The target is a Gfo/Idh/MocA-like oxidoreductase N-terminal domain-containing protein from Poribacteria bacterium.

Target sequence: MTLKWGVLGAGSVAQRRAMPAINKAKNAELHALLSRNTDRAKQLADEYGAIKAYTTVDALLADDALDAIYISTPVHLHCEQVVAAAERGLHVLCDKPMALTPQE

Starting minibinder: MTEKELIRELFKVDMKSYNMEESELNSKLFDIIVKFRKDNGMPVSEEAAKEKTNKVINKMDDMDPYDDLYEVLYDLVDIVKQ

Co-folded model of the target and the binder:
């Protein structure tokens, strides 16, 4: 069984670590990624082998093929994005620095 | 528009940018950049404002979880002021 991952946040860390790691894993596939610029999204999808490229969170999360979302956006955006992905029943993995407040 | 107000407007856009259509994001940033530059006596051209809009979007899109929000916002301000 191969889990199909979407990557939300295609910055330097995602490019150097998350997307290569998904591509190396036996039971994972990089299915989709998101960049807010269409040309950048297409370029990254071609470079890292993603099947789909999206420009909005709503479009990414509407992809019925996804099993999981890796969130690699800035921490201040994570709460809203985690909730949105969880409401779609997706597995969520966040890449974030240590948070000091228990309210997060 | 002051620099403090520019930071506030950029933050508002950043908070919603992943949920905007690309054309809406471009339009909002273009308008912010043109207004700031006009208000501060800086040169404005449609081509230059579009270029700065792209640079702002690409900088926002390249943010990592570990980046400091205020450092990035000030980097965006620097792009707008170029």
């Amino acid at each position: 069984m191969t889990l199909k991952w979407g990557v939300l946040g295609a910055g330097s860390v995602a490019q150097r670590r998350a997307m290569p790691a998904i591509n190396k894993a036996k039971n994972a596939e990089l299915h989709a990624l998101l960049s807010r610029n269409t040309d950048r999204a297409k370029q990254l999808a071609d470079e890292y082998g993603a099947i789909k490229a999206y420009t909005t969170v709503d479009a990414l999360l509407a992809d019925d093929a996804l099993d999981a979302i890796y969130i690699s956006t800035p921490v201040h955006l994570h709460c809203e994005q985690v909730v949105a992905a969880a409401e779609r029943g997706l597995h969520v993995l966040c890449d974030k620095p240590m948070a000091l407040t228990p309210q997060e | 528009m002051t620099e403090k107000e520019l930071i506030r407007e950029l933050f508002k856009v950043d908070m919603k940018s992943y949920n905007m259509e690309e054309s809406e994001l471009n339009s909002k940033l273009f308008d912010i950049i043109v207004k700031f530059r006009k208000d501060n006596g800086m040169p404005v051209s449609e081509e230059a404002a579009k270029e700065k809009t792209n640079k702002v979007i690409n900088k926002m899109d390249d943010m990592d979880p570990y980046d400091d929000l205020y450092e990035v916002l000030y980097d965006l301000v620097d792009i707008v002021k170029q």

Every structure here is modeled, and every verdict on binding is a prediction drawn from the modeled interface, not a measurement.

What does Tyr66Arg do, in the loop between the binder's third and fourth helices? Predicted affinity stays about level, and the starting design remains the running best. The tyrosine rests against the target's Val13, Lys96 and Pro97 and hydrogen-bonds to Asp95; arginine trades all this for a salt bridge to Asp95. The binder's Asp64 also loses its hydrogen bonds to the target backbone while Asp62 gains one, so gains and losses may cancel.

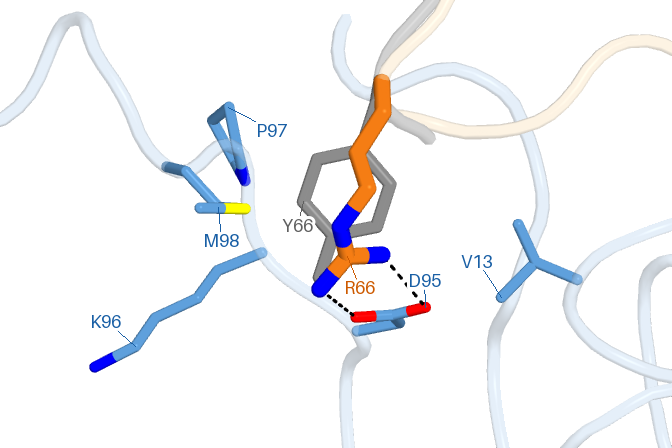
Tyr66Arg, with the old side chain gray, the new one orange, and target residues including Val13, Asp95 and Pro97 blue. Throughout, dashed lines are the polar contacts of just the one model drawn; the text follows the consensus of the predictions, so the two can differ.

How does Tyr66Val fare at the same position? It is predicted to be tolerated, with no gain, and is not kept. The small valine retains only the contact with target Pro97, which suggests that the tyrosine's hydrogen bond and wider reach contribute little in this design.

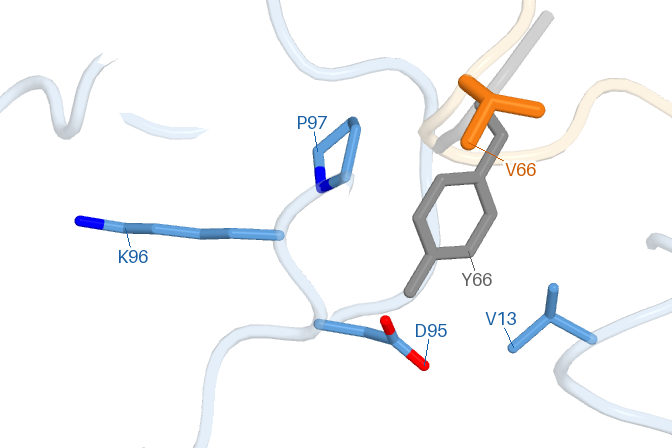
Tyr66Val beside the target's Val13, Asp95, Lys96 and Pro97.

What comes of Asp14Glu/Glu21Tyr/Asn54Asp/Asp61Tyr, spread over the first helix, the following loop and the third helix? Predicted affinity decreases, and the variant, which cannot be placed reliably on the target, is dropped. In the running best, binder Glu21 and Asn54 only graze the target, and Asp14 hydrogen-bonds to target His76. Binder Asp61 does much more, hydrogen-bonding to the target's Ser35 and forming salt bridges with Arg36 and Arg40. Losing that carboxylate is a plausible cause, though this variant does not isolate it.

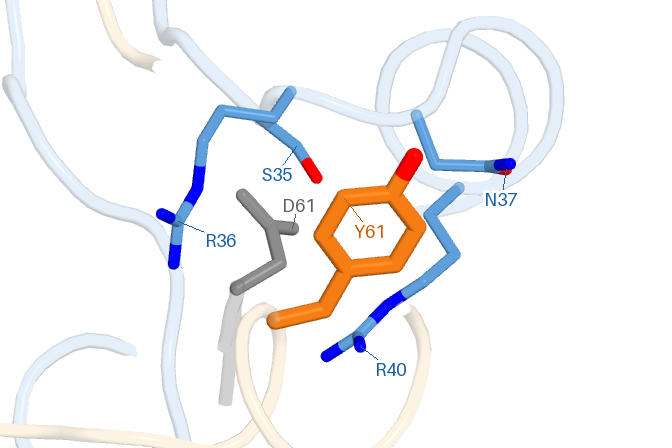
Asp61Tyr with the target's Ser35, Arg36, Asn37 and Arg40.

What is the effect of Tyr18Ile, in the first helix? It is predicted to be severely damaging, so the tyrosine stays. Tyr18 nestles among the target's Leu8, Leu34, Arg36, Val57, Thr73 and Leu77, with a hydrogen bond to Arg36 and a backbone one to Val57. The variant has no trustworthy binding geometry. Isoleucine is hydrophobic, but its short, branched shape probably cannot fill a pocket that accommodates a long, flat ring.

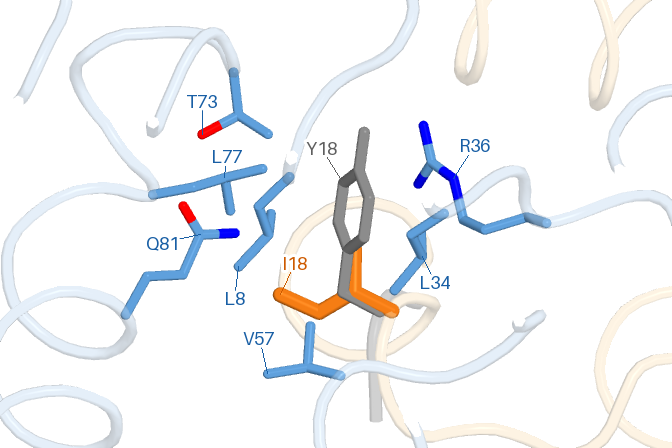
Tyr18Ile among the target's Leu8, Leu34, Arg36, Val57, Thr73 and Leu77.

One turn earlier on that helix, what does Asp14Trp bring? It is expected to hurt and is discarded. Aspartate hydrogen-bonds to target His76, whereas the tryptophan variant yields no dependable arrangement to inspect. The indole may be too bulky here, and it cannot accept a hydrogen bond as a carboxylate does.

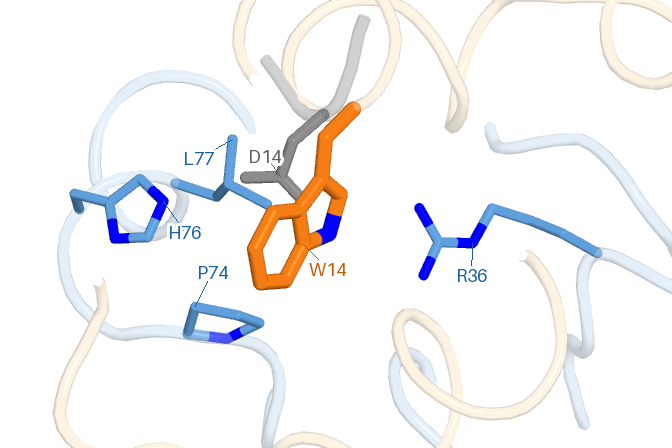
Asp14Trp near the target's Pro74, His76 and Leu77.

How does the binder respond to Asp62Tyr, at the end of the third helix? Predicted affinity increases, making this the running best. The aspartate's salt bridge with target Arg40 gives way to a ring lying against the target's Gly11 and Ser12. Glycine leaves the backbone accessible to a flat side chain, and covering it may be worth more than a charge pair with an arginine that binder Asp61 already engages.

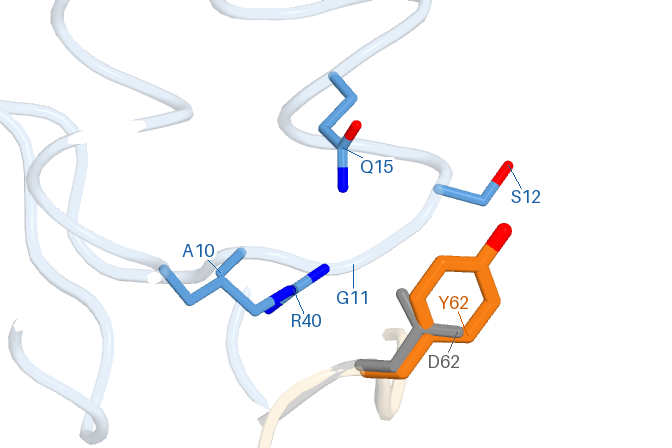
Asp62Tyr with the target's Gly11, Ser12 and Arg40.

What happens with Pro65Glu, in the loop just beyond? It is computed to be strongly unfavorable, and the running best stands. Proline fits against the target's Val13, Ser72 and Asp95; with glutamate, the binder's placement becomes uncertain. In this sequence, loosening the loop and putting a negative charge near target Asp95 could both be costly.

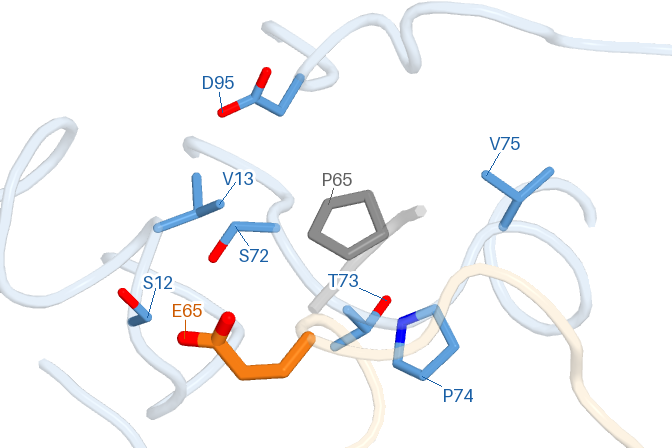
Pro65Glu overlaid on the earlier design's pose, with the target's Val13, Ser72 and Asp95.

What does Asp14Glu do by itself? It is expected to help and joins the running best. Glutamate preserves the hydrogen bond to target His76 and, being one methylene longer, also leans on that residue. The gain comes even though binder Met15 loses touch with target His76, and binder Tyr66 with target Val13. This replacement was part of the earlier combined variant, whose decline now looks more likely to stem from its other changes.

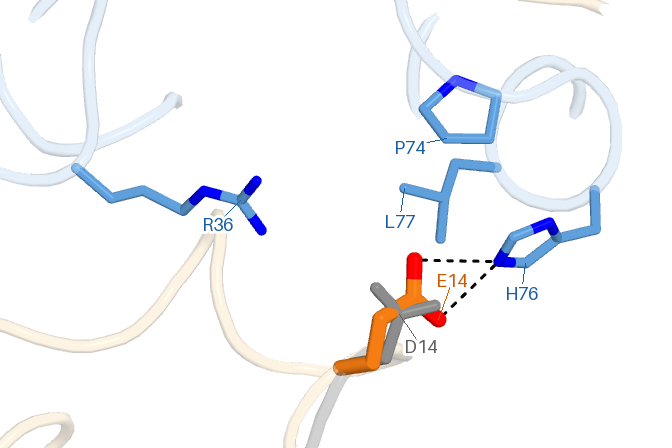
Asp14Glu next to the target's Pro74, His76 and Leu77.

Where does Ser17Phe/Pro65Glu/Tyr66Asn/Leu69Thr lead, altering the first helix, the last loop and the fourth helix? The set is predicted to be advantageous and is carried forward whole. Like the serine, Phe17 touches target Arg36, now with a backbone hydrogen bond. Glu65 keeps proline's contacts with the target's Val13 and Ser72, leaves Asp95, hydrogen-bonds to Ser72 and shifts a backbone pairing from Val75 to Thr73. Asn66 meets target Val13 where tyrosine met Val75, and Thr69 takes over leucine's contact with target His76.

Elsewhere, binder Phe11 reaches target His76 and binder Met20 gains a backbone hydrogen bond to target Arg36, while binder Tyr18 loses its hydrogen bonds. No single replacement can take the credit. Still, Pro65Glu was predicted to be very damaging earlier, so its effect appears to depend on the surrounding sequence.

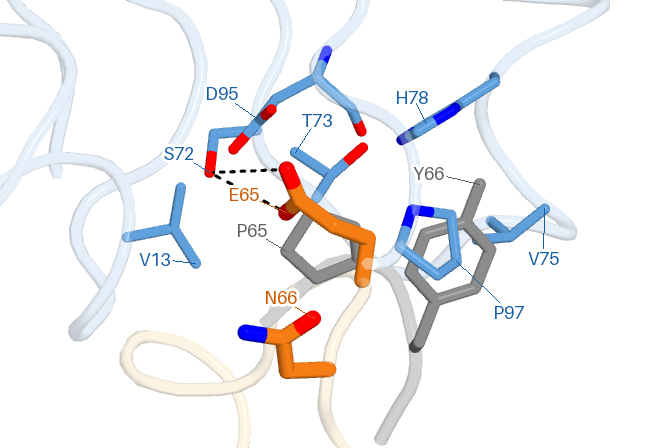
Pro65Glu/Tyr66Asn with the target's Val13, Ser72, Thr73, Val75 and Asp95.

Back on the third helix, what follows from Tyr62Met? Predicted affinity is essentially unchanged, so tyrosine is retained. In the running best, Tyr62 now lies against target Arg40 and hydrogen-bonds to it. Methionine touches the target's Gly11 and Arg40 without that bond, and binder Phe11 slips off target His76. Covering this surface seems to matter more than having a ring or a hydroxyl.

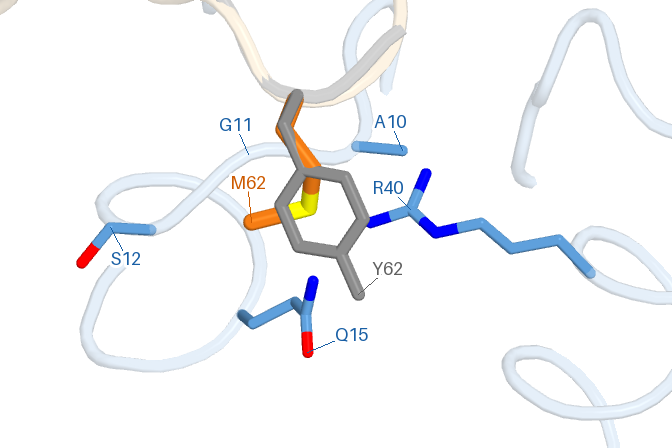
Tyr62Met beside the target's Gly11, Ser12 and Arg40.

And what of its neighbor, with Asp61Lys? Predicted affinity decreases sharply, and the variant is rejected. Asp61 hydrogen-bonds to the target's Ser35 and Arg36 backbone and pairs with Arg40. No convincing complex emerges with lysine, which likely forfeits those bonds while bringing a positive charge toward the target's arginines.

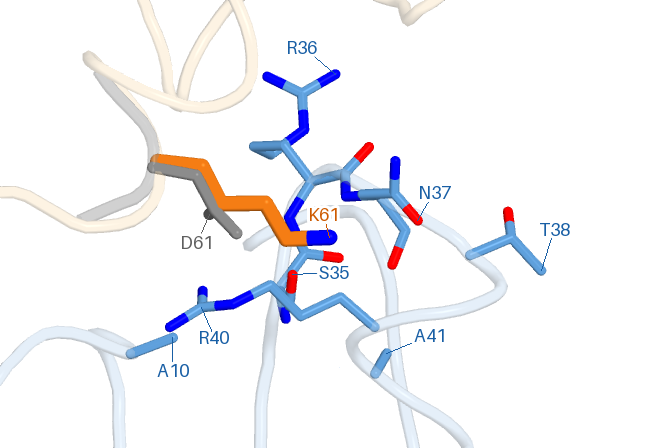
Asp61Lys overlaid on the earlier design's pose, with the target's Ser35, Arg36 and Arg40.

How does Glu22Val play out in the second helix? It is computed to be neutral and is not adopted. Glutamate only brushes target Arg36 in the running best, and the short valine does no more. Binder Phe11 again loses target His76 without apparent cost, suggesting that this contact is dispensable.

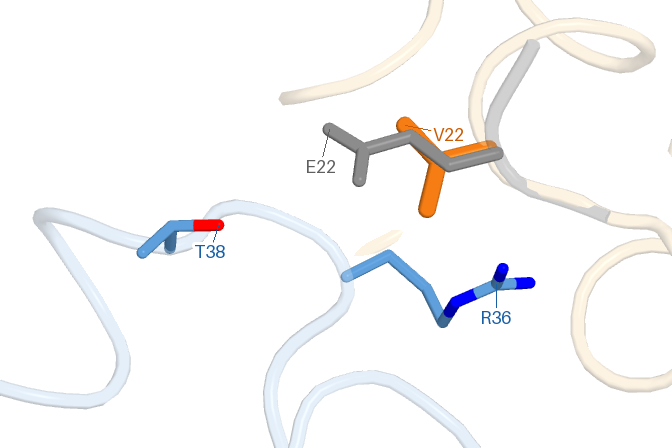
Glu22Val near the target's Arg36 and Thr38.

How does Glu22Met compare? It is computed to be favorable and enters the running best. Methionine settles against target Arg36, which glutamate and valine scarcely reach. An arginine has a hydrocarbon stem as well as a charged tip, and a long, flexible, nonpolar side chain is plausibly well suited to lie alongside it.

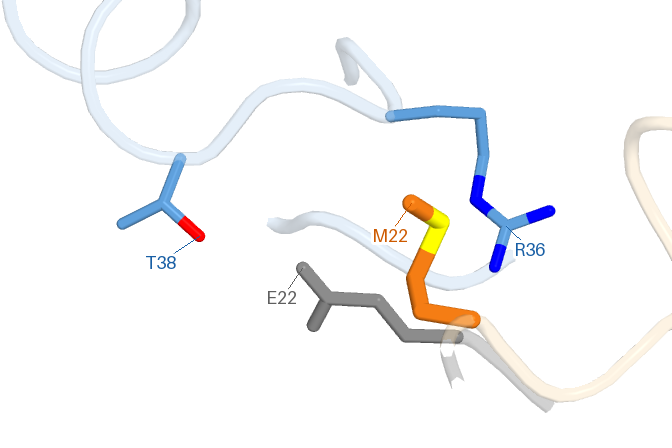
Glu22Met near the target's Arg36 and Thr38.

What results from Glu14Arg/Tyr18Glu/Leu25Val/Tyr62Lys, across the first three helices? The combination is expected to hurt badly and is set aside, with no credible docking to examine. Binder Leu25 is marginal to the interface, but Glu14 holds target His76, Tyr18 fills the largely hydrophobic pocket, and Tyr62 covers target Arg40. Burying a carboxylate in that pocket, reversing the charge beside the histidine and setting lysine by an arginine could each contribute; their shares cannot be separated.

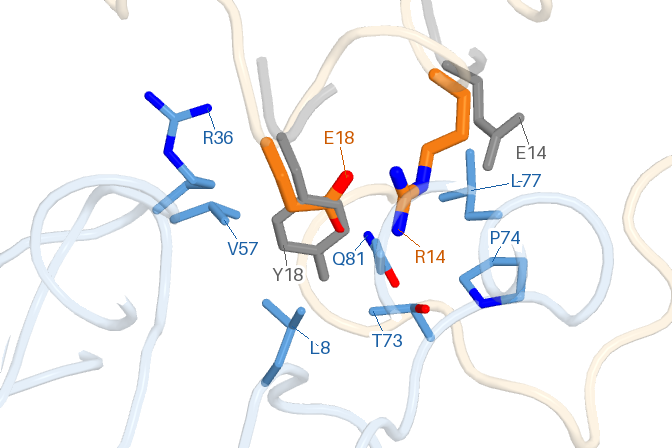
Glu14Arg/Tyr18Glu with the target's Leu8, Arg36, Val57, Pro74 and Leu77.

What happens when Phe17Ser/Met22Glu/Tyr62Asp/Glu65Pro restores four starting residues? Predicted affinity decreases greatly, leaving the running best in place. Ser17 hydrogen-bonds to target Arg36 without the ring's packing, and Glu22 turns from that arginine to the target's Asn37 and Thr38. Asp62 regains its salt bridge with target Arg40, while Pro65 lacks glutamate's hydrogen bonds to the target's Ser72 and Thr73. Binder Tyr18 recovers its hydrogen bonds, but Met20 and Asn58 lose theirs. The restored polar contacts apparently cannot offset the lost packing and bonds.

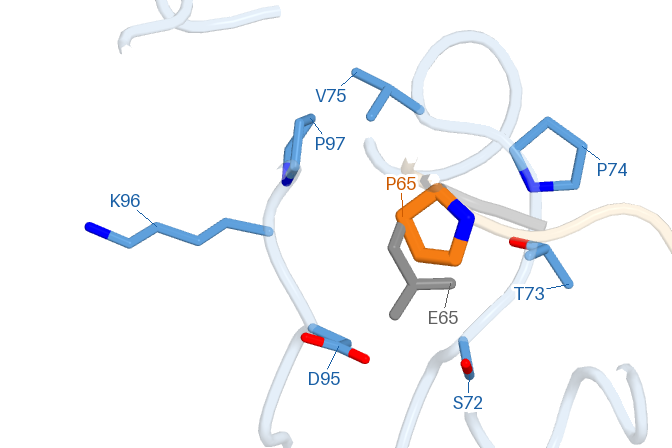
Glu65Pro among the target's Ser72, Thr73, Asp95 and Lys96.

What does Glu65Ala do in the last loop? It is computed to be unfavorable, so glutamate stays. Alanine forms backbone hydrogen bonds with the target's Ser72 and Thr73 and touches Asp95, and binder Asn66 gains a bond to the backbone of target Met98. Gone are glutamate's side-chain bond to target Ser72 and its packing against the target's Val13, Ser72 and Lys96. In this version of the loop, the side chain seems to add something that backbone pairing cannot.

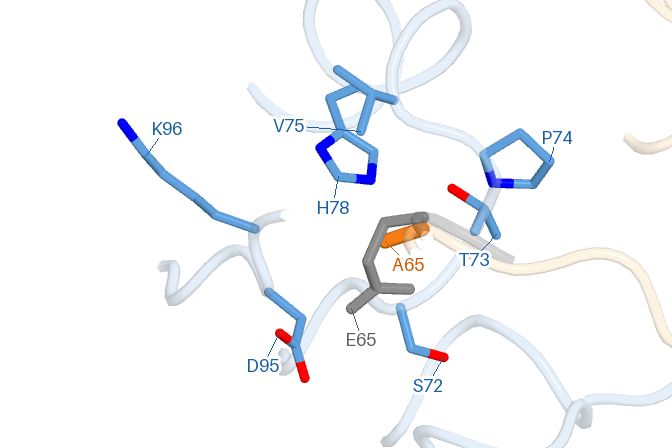
Glu65Ala with the target's Ser72, Thr73, Asp95 and Lys96.

One residue along, what is the result of Asn66Gln? It is predicted to be tolerated, with little change, and the running best keeps asparagine. Both amides touch target Val13, but the longer glutamine gives up the hydrogen bond to target Lys96. That bond may be worth little, as is common where water can substitute.

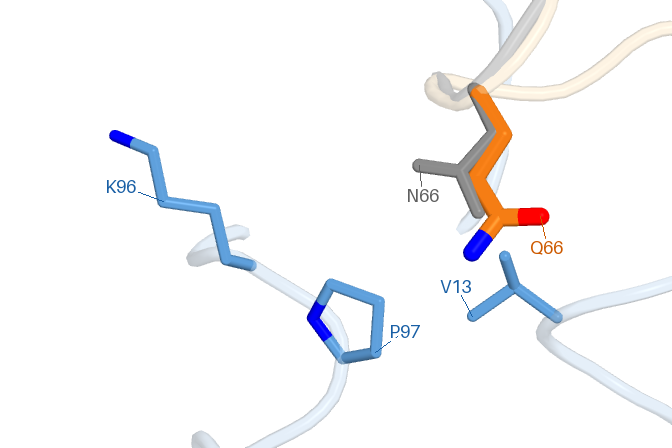
Asn66Gln beside the target's Val13, Lys96 and Pro97.

What does Phe17Ser do on its own in the first helix? It is predicted to be damaging, and phenylalanine is kept. Serine hydrogen-bonds to target Arg36 but does not cover it as the ring does. Binder Met22 also moves from that arginine to the target's Asn37 and Thr38, and the binder's Glu14 and Asn66 lose packing, although Tyr18 regains a backbone bond. The ring thus appears to support neighboring contacts as well as making its own.

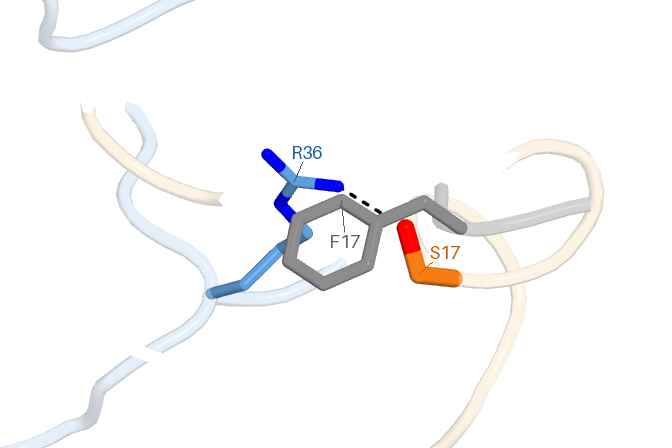
Phe17Ser with the target's Arg36.

The best design overall carries Asp14Glu/Ser17Phe/Glu22Met/Asp62Tyr/Pro65Glu/Tyr66Asn/Leu69Thr. Its predicted affinity is far above that of the starting design, and its interface is modeled with confidence.

Final sequence: MTEKELIRELFKVEMKFYNMEMSELNSKLFDIIVKFRKDNGMPVSEEAAKEKTNKVINKMDYMDENDDTYEVLYDLVDIVKQ

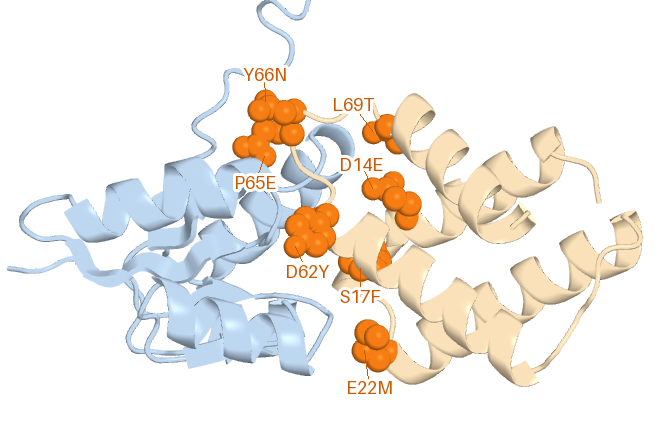
The whole final complex, with the target pale blue, the binder pale orange and the side chains that differ from the start as orange spheres.

The predictions favor a binder anchored by Tyr18, in the pocket lined by the target's Leu8, Leu34, Val57 and Leu77, and by Asp61, facing the target's Ser35, Arg36 and Arg40. Around these anchors they prefer side chains large enough to cover the target's arginines: Phe17 and Met22 against Arg36, and tyrosine or methionine at binder position 62 near Arg40. Glutamate is the preferred residue tried at binder position 14, where it both bonds to and rests on target His76. Binder Glu65 is favored against the target's Ser72 and Thr73, but only in the later sequence that includes Glu14, Phe17, Asn66 and Thr69. Binder position 66 accepts varied side chains.

On the binder, the predictions argue against a short branched residue at 18, a positive charge at 61, tryptophan at 14, and trimming Phe17 or Glu65 once they are established. They also caution against giving up packing for extra hydrogen bonds or salt bridges, and against assuming that a loop replacement will behave alike in different sequences.